# Reading a nanobody interface with a DUF3509 protein

The target is a DUF3509 domain-containing protein from Pseudomonadaceae, and the sequence here may be a single domain of it.

Target sequence: MQFEYDNENLMMALELYKNKRIAIQLTCETGEPYSVLTTNIVDAVLADDEVCISDWNHPADLLEVVLASGRFEDTLAKRRTGFVDAPVWRIKCPELLAEIARLRS

The binder is a nanobody (VHH) of 118 residues, which starts as: ELQLVESGGGLVQAGGSLTVSCAASGFVFRNFPMHWSRQAPGKERELVATIYGNGITLYADTVKGRFTISRDNAKNTLYLQMNSLKPEDTAMYYCARPNVLDDDYLYWGQGTQVTVSG

Folding the sequences together gives this model.
Amino acid sequence: MQFEYDNENLMMALELYKNKRIAIQLTCETGEPYSVLTTNIVDAVLADDEVCISDWNHPADLLEVVLASGRFEDTLAKRRTGFVDAPVWRIKCPELLAEIARLRS
Amino acid sequence: ELQLVESGGGLVQAGGSLTVSCAASGFVFRNFPMHWSRQAPGKERELVATIYGNGITLYADTVKGRFTISRDNAKNTLYLQMNSLKPEDTAMYYCARPNVLDDDYLYWGQGTQVTVSG
Repeated sequence: MQFEYDNENLMMALELYKNKRIAIQLTCETGEPYSVLTTNIVDAVLADDEVCISDWNHPADLLEVVLASGRFEDTLAKRRTGFVDAPVWRIKCPELLAEIARLRS
Repeated sequence: ELQLVESGGGLVQAGGSLTVSCAASGFVFRNFPMHWSRQAPGKERELVATIYGNGITLYADTVKGRFTISRDNAKNTLYLQMNSLKPEDTAMYYCARPNVLDDDYLYWGQGTQVTVSG
């Protein structure tokens, strides 16, 4: 799954954390790790299609680009981890949802 | 290939100061949280300090007020300024970055030795 940001093509890679929650990382076209979009707050209550976002590690305009693509919906909920609150997003993209179902099968 | 290379360790008297550094490569440094950890002889590794991409810092109670973590994103370099050093600060100091899939699992450098005498 690709998208453009700041004249770069970034790849969205889905995996599962050890507790089976959704992990989303961003990589450069070169394969170099760009960031981890999600954070795994083990104590947080989430629906199966929800993720916590590590917005403290990302430029705000990157997160705006990702939301504008329509692949995610900002639920406006937050979950606490240490001294920061993570936004909760819902996954809307059918391609991402199909990949999640595959990873969980 | 992810690499973390610590440097700047040495021998210092109690009450003295020292800065250790970590050169990072193989990932887009500015977008990852970074840690300093340490391991004294015969003890488990201890998280010392954390700095996030947005600059928020956290410290272990044992070093609060004495140590400062910082980063230079233009140079892909992590720093730990250590002041008011005590003999119990003697340890191998490690630069670390979290694993994507397991926040408790960290990638580590080779470490740099800090020895506080007196």

The site spans strands and loops of the target. It includes the stretch from E32 to V36, the loop residues W56 and N57, and E15, K18, Q25 and F83. Numbering runs sequentially along each chain and does not follow an antibody scheme.

All structures and binding effects described here are computed, and none has been measured. Each mutant is made from and compared with the best design so far, called the parent.

## 1. F27I

How does the F27I mutant fare against the target compared with the parent? It is predicted to fare worse.

In CDR1, the binder's F27 rests against target P33 while its backbone hydrogen-bonds to target E32. Isoleucine keeps both interactions, so the contacts alone do not explain the loss. A flat aromatic ring may suit the proline better than a branched chain does. F27 stays.

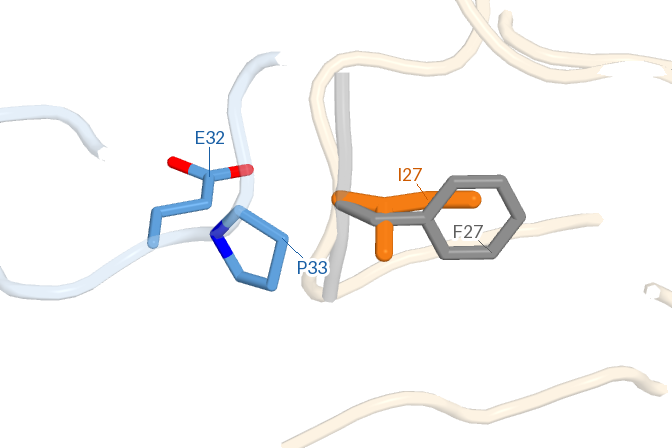
F27I beside target E32 and P33, with the old side chain in gray, the new one in orange and target residues in blue. These views use one predicted model apiece and draw its polar contacts as dashes; the discussion ignores those that don't recur across predictions.

## 2. G53T

Is G53T affinity-enhancing, affinity-reducing or affinity-neutral? It is modelled as affinity-reducing.

G53 in CDR2 hydrogen-bonds to target N57 through its backbone. Threonine lies against N57 and hydrogen-bonds to it and to the backbone of target W56, but the bond from the binder's own backbone is gone. A side chain here probably spoils the close approach that glycine allows. G53 is kept.

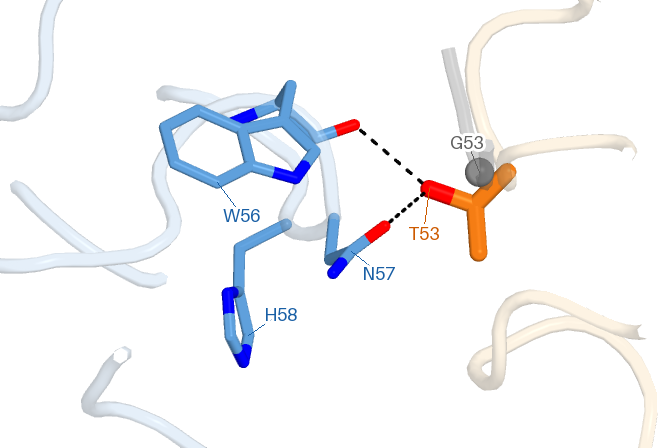
G53T with target W56, N57 and H58.

## 3. L58N

How should L58N be ranked against the parent in binding the target? It is predicted to be about level.

L58 in CDR2 touches target F83, and asparagine does too. Since a polar amide serves about as well as a hydrophobic chain, this contact seems to depend little on hydrophobic burial. The parent keeps L58.

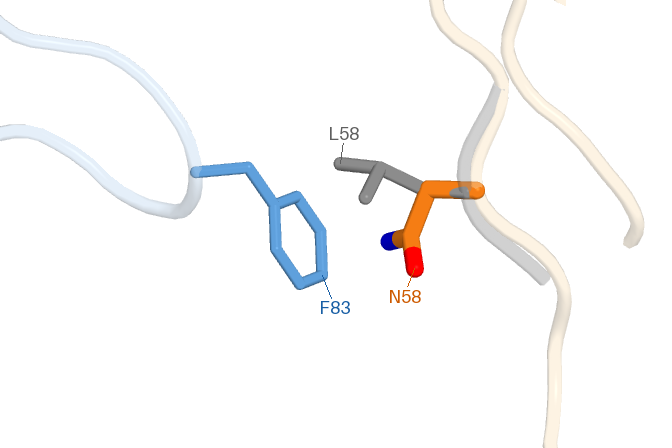
L58N next to target F83.

## 4. N31L

How does N31L fare relative to the parent? It is expected to bind far worse.

N31 in CDR1 sits against target Y34 and S35 and hydrogen-bonds to the Y34 backbone. The mutant cannot be placed reliably on the target, so its contacts are unknown. Leucine's side chain cannot form a hydrogen bond, which is a plausible cause of the drop. N31 stays.

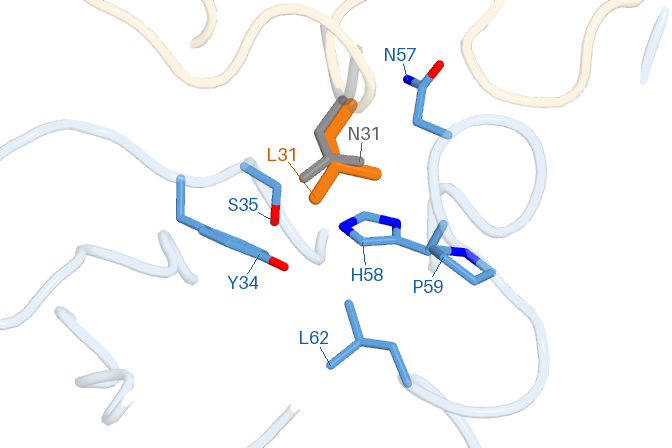
N31L among target residues including Y34, S35, N57 and P59.

## 5. Y105K

Does Y105K enhance affinity, reduce it or leave it alone? It enhances the predicted affinity.

Neither tyrosine nor lysine at this CDR3 position makes lasting contact with the target, so the contacts do not account for the gain. An indirect effect on loop shape or overall charge is possible. The Y105K mutant becomes the parent.

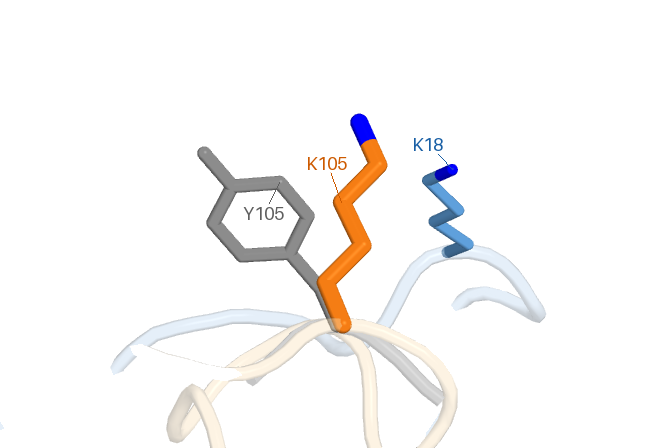
Y105K shown with target K18.

## 6. Y52L

Where does Y52L rank against the parent? Its computed binding ranks above the parent's.

Y52 in CDR2 lies against target W56, and leucine keeps the same partner. The difference may be one of fit, with a compact aliphatic chain settling against the broad indole more easily than an aromatic ring. Y52L is carried forward alongside Y105K.

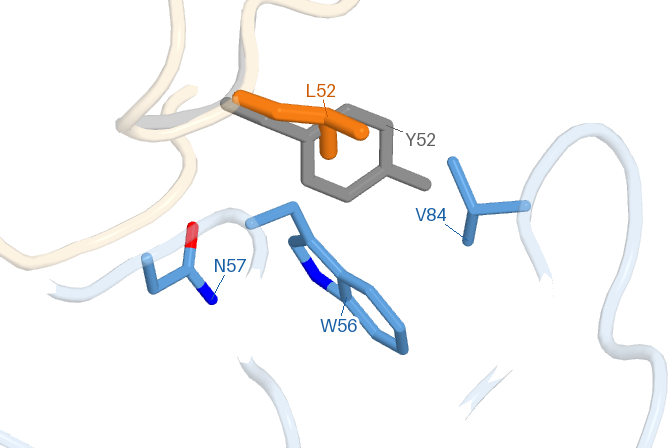
Y52L with target W56, N57 and V84.

## 7. F32Y

Compared with the parent, how does F32Y fare? It is predicted to fare about equally.

F32 in CDR1 covers target P33, Y34 and S35. Tyrosine preserves these contacts, reaches target V36 and adds a hydrogen bond to the S35 backbone. The new bond may only repay the cost of stripping water from the hydroxyl. The parent retains F32.

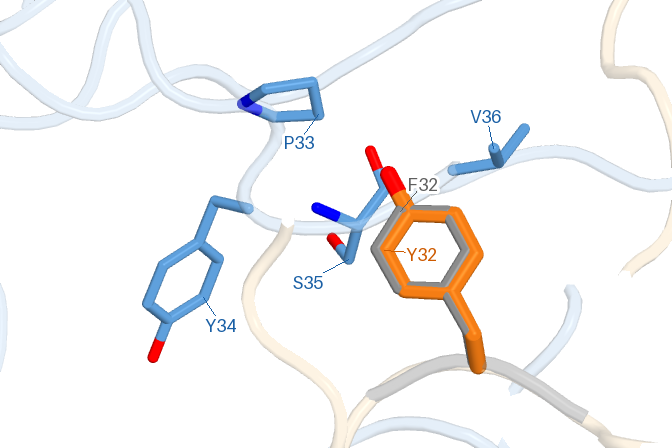
F32Y alongside target P33, Y34, S35 and V36.

## 8. F27R

Which category fits F27R: affinity-enhancing, affinity-reducing or affinity-neutral? It is predicted to be strongly affinity-reducing.

Arginine keeps the backbone hydrogen bond to target E32, forms a salt bridge with target E8 and touches target C28 and E32. The binder's D103 also meets target Y17. However, position 27 leaves target P33, binder V28 loses its backbone pairing with that proline, and binder D102 no longer rests against target K18.

The binder appears to shift, and the new salt bridge does not compensate. Together with F27I, this suggests that the ring helps seat CDR1. F27 stays.

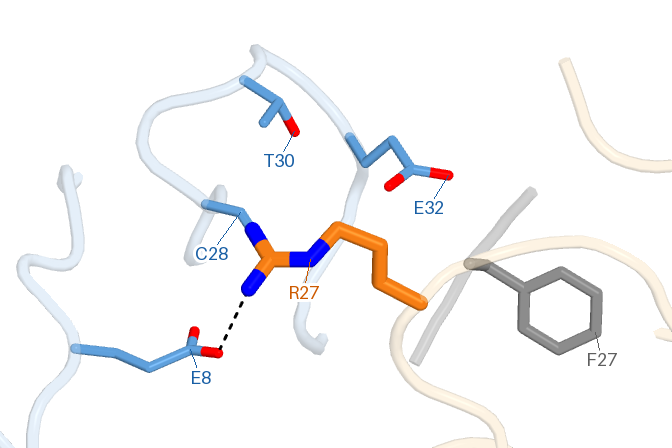
F27R with target E8, C28, T30 and E32, the old binder superimposed on the new pose.

## 9. L58F

Should L58F be placed above, below or level with the parent? Its modelled binding is roughly level.

Phenylalanine meets target F83 just as the binder's leucine does. Aromatic rings can stack favorably, but pairing them here brings no evident benefit. L58 remains.

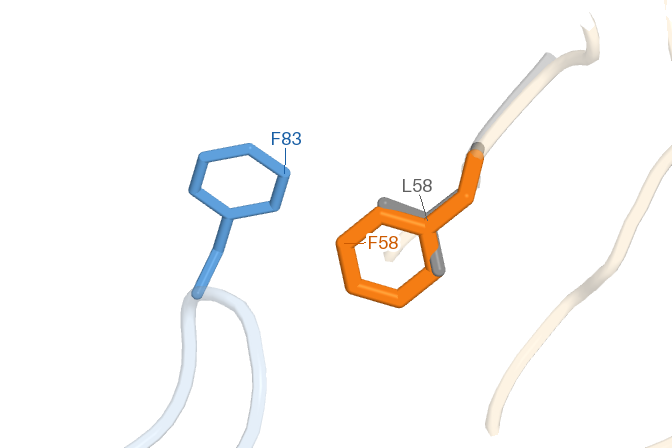
L58F beside target F83.

## 10. V100N

How well does V100N do against the target compared with the parent? It is expected to do about as well.

V100 in CDR3 contacts the target's strand residues Q25 and V36. Asparagine keeps both and adds a hydrogen bond to Q25. The polar gain may be offset by a poorer match to the hydrophobic V36. The parent keeps V100.

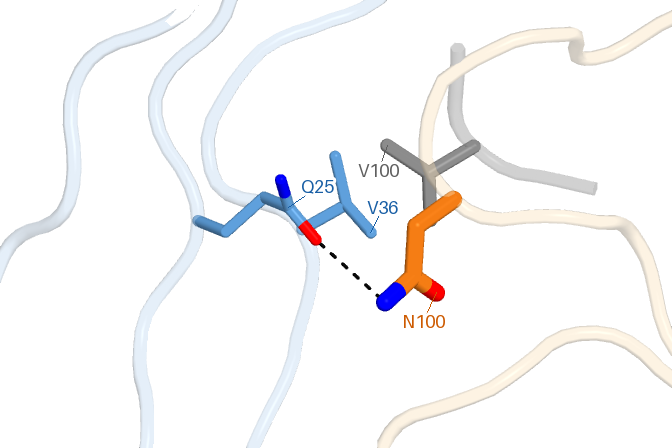
V100N with target Q25 and V36.

## 11. L52F

Does L52F raise affinity, lower it or make no difference? It lowers the computed affinity.

Phenylalanine still touches target W56, and the binder's own P33 gains a contact with target N57. Even so, leucine now outranks both aromatic residues tried at position 52, which supports the idea that a smaller aliphatic chain fits better beside the tryptophan. L52 stays.

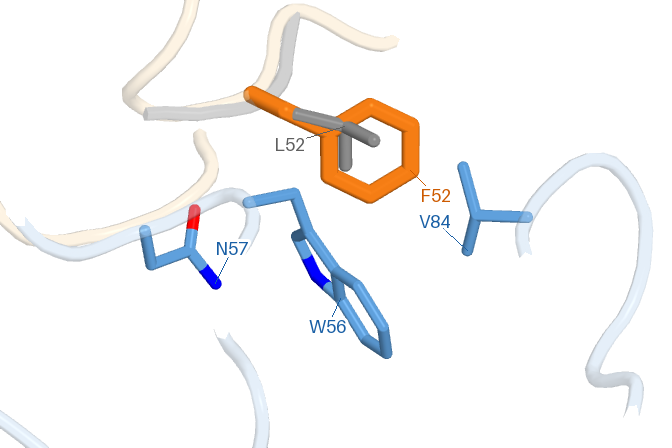
L52F with target W56, N57 and V84.

## 12. N31L

How does N31L rank against a parent that now carries Y105K and Y52L? Its predicted binding falls far below the parent's.

This time the contacts can be read. Leucine lies against target Y34, S35 and P59, but the hydrogen bond to the Y34 backbone is missing. Elsewhere, binder R30 hydrogen-bonds to target Y34, binder F32 reaches target V36, and binder P33 meets target N57.

These additions do not rescue the mutant. A likely reason is that leucine covers a polar backbone group while depriving it of its partner. N31 is kept.

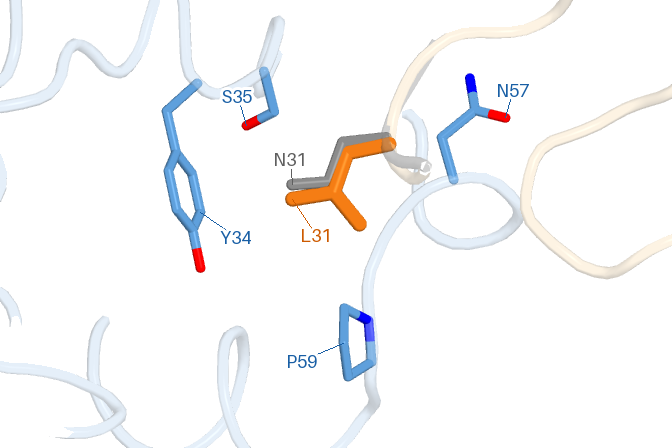
N31L with target Y34, S35, N57 and P59.

## 13. P33T

How does replacing the binder's proline, in P33T, compare with the parent? The mutant is predicted to fare better.

This CDR1 proline only grazes target N57, whereas threonine hydrogen-bonds to it. In CDR3, D103 also comes into contact with target N40. Proline cannot donate a hydrogen bond, so a small polar residue plausibly suits the N57 amide better, though a freer backbone may also help. P33T joins Y52L and Y105K in the parent.

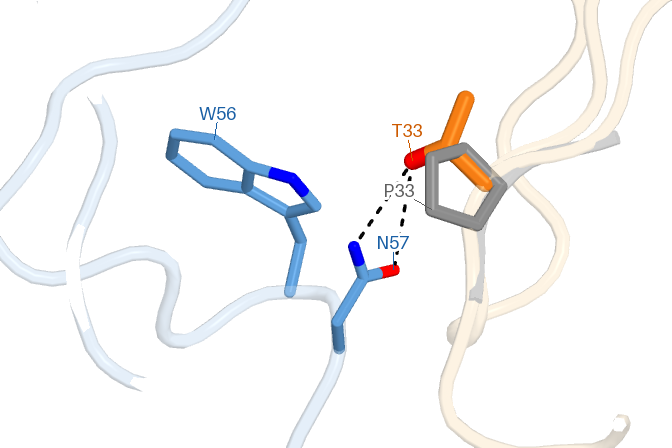
The binder's P33T with target W56 and N57.

## 14. G53L

Is G53L best classed as enhancing, reducing or neutral for affinity? It is modelled as sharply reducing.

Leucine presses against target N57 and H58, and binder F32 gains contact with target V36, but glycine's backbone hydrogen bond to N57 disappears. Threonine also loses that bond and suffers less, perhaps because it is smaller and offers polar bonds of its own. Space here appears tight, and G53 stays.

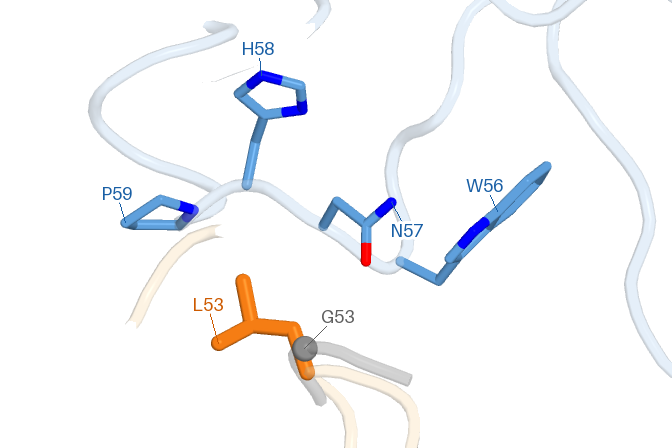
G53L with target W56, N57, H58 and P59.

## 15. N31S

Where should N31S stand relative to the parent in binding? It is expected to stand below it.

Serine preserves the hydrogen bond to the target's Y34 backbone and still touches S35, but it no longer nestles against Y34. Asparagine seems to supply both bonding and fit. The much larger loss with leucine suggests that the polar bond matters more. N31 remains.

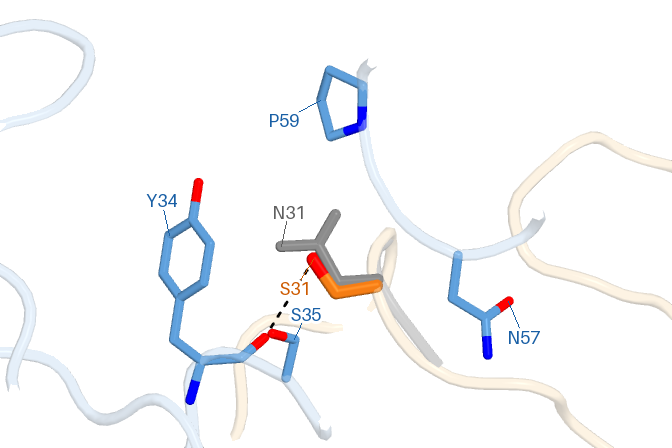
N31S with target Y34, S35, N57 and P59.

## 16. F32L

How does F32L fare next to the parent? It is predicted to fare far worse.

The binder's F32 spans target P33, Y34 and S35. With leucine, no dependable arrangement of the complex emerges, so there are no new contacts to compare. Because tyrosine is tolerated, the broad aromatic face is probably what this stretch needs. F32 is kept.

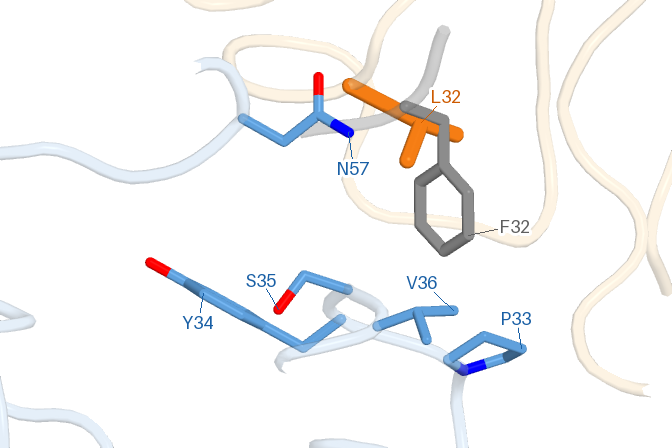
F32L with target P33, Y34, S35, V36 and N57.

## 17. L58Y

Is the effect of L58Y on affinity enhancing, reducing or neutral? It is computed to be about neutral.

Tyrosine contacts target F83, as leucine, asparagine and phenylalanine all do at this CDR2 position. Such indifference to size and polarity suggests a permissive contact. L58 stays.

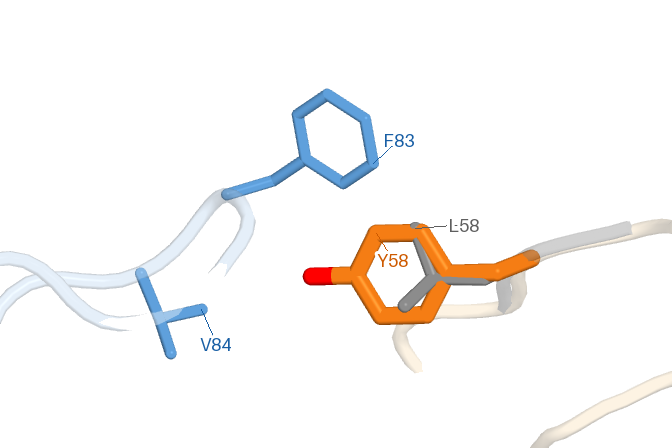
L58Y with target F83 and V84.

## The resulting design

The best design carries P33T, Y52L and Y105K. It is predicted to bind far better than the starting nanobody, and its interface is modelled with confidence.

Final sequence: ELQLVESGGGLVQAGGSLTVSCAASGFVFRNFTMHWSRQAPGKERELVATILGNGITLYADTVKGRFTISRDNAKNTLYLQMNSLKPEDTAMYYCARPNVLDDDKLYWGQGTQVTVSG

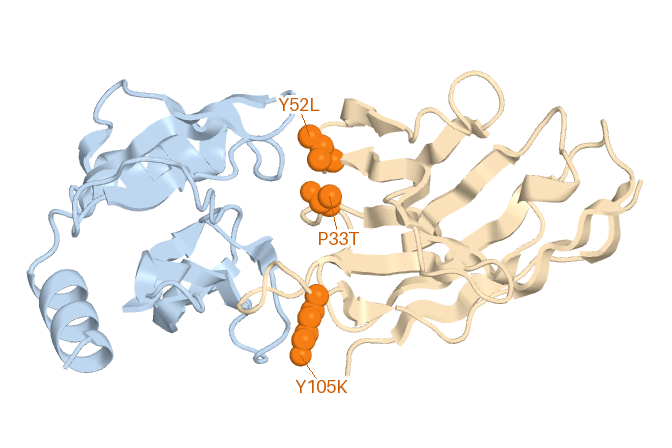
The whole final complex, with the target in pale blue, the binder in pale orange and the side chains that differ from the start as orange spheres.

## What this target wants from a binder

The predictions favor a CDR1 that lies closely along target E32 to S35. That calls for phenylalanine at binder position 27, intact backbone pairing at V28, asparagine at 31, and an aromatic ring, F or Y, at 32.

Around target W56 and N57, they favor compact binder residues: threonine at 33 for its hydrogen bond, leucine at 52 against the tryptophan, and glycine at 53, beside the backbone pairing of N54 with W56.

Binder position 58 accepts every residue tried, and 100 accepts valine or asparagine. Lysine is preferred to tyrosine at 105 for reasons the contacts do not show. In the final model, binder L101 touches target E15, D102 forms a salt bridge with target K18, and D103 hydrogen-bonds to target N40, but no replacement tests their importance.

The predictions argue against a side chain at 53, an aromatic ring at 52, removing the ring at 27 or 32, and shortening N31 or making it hydrophobic. Above all, they favor preserving the hydrogen bonds that involve backbone, since mutants that trade them for new contacts are predicted to bind worse.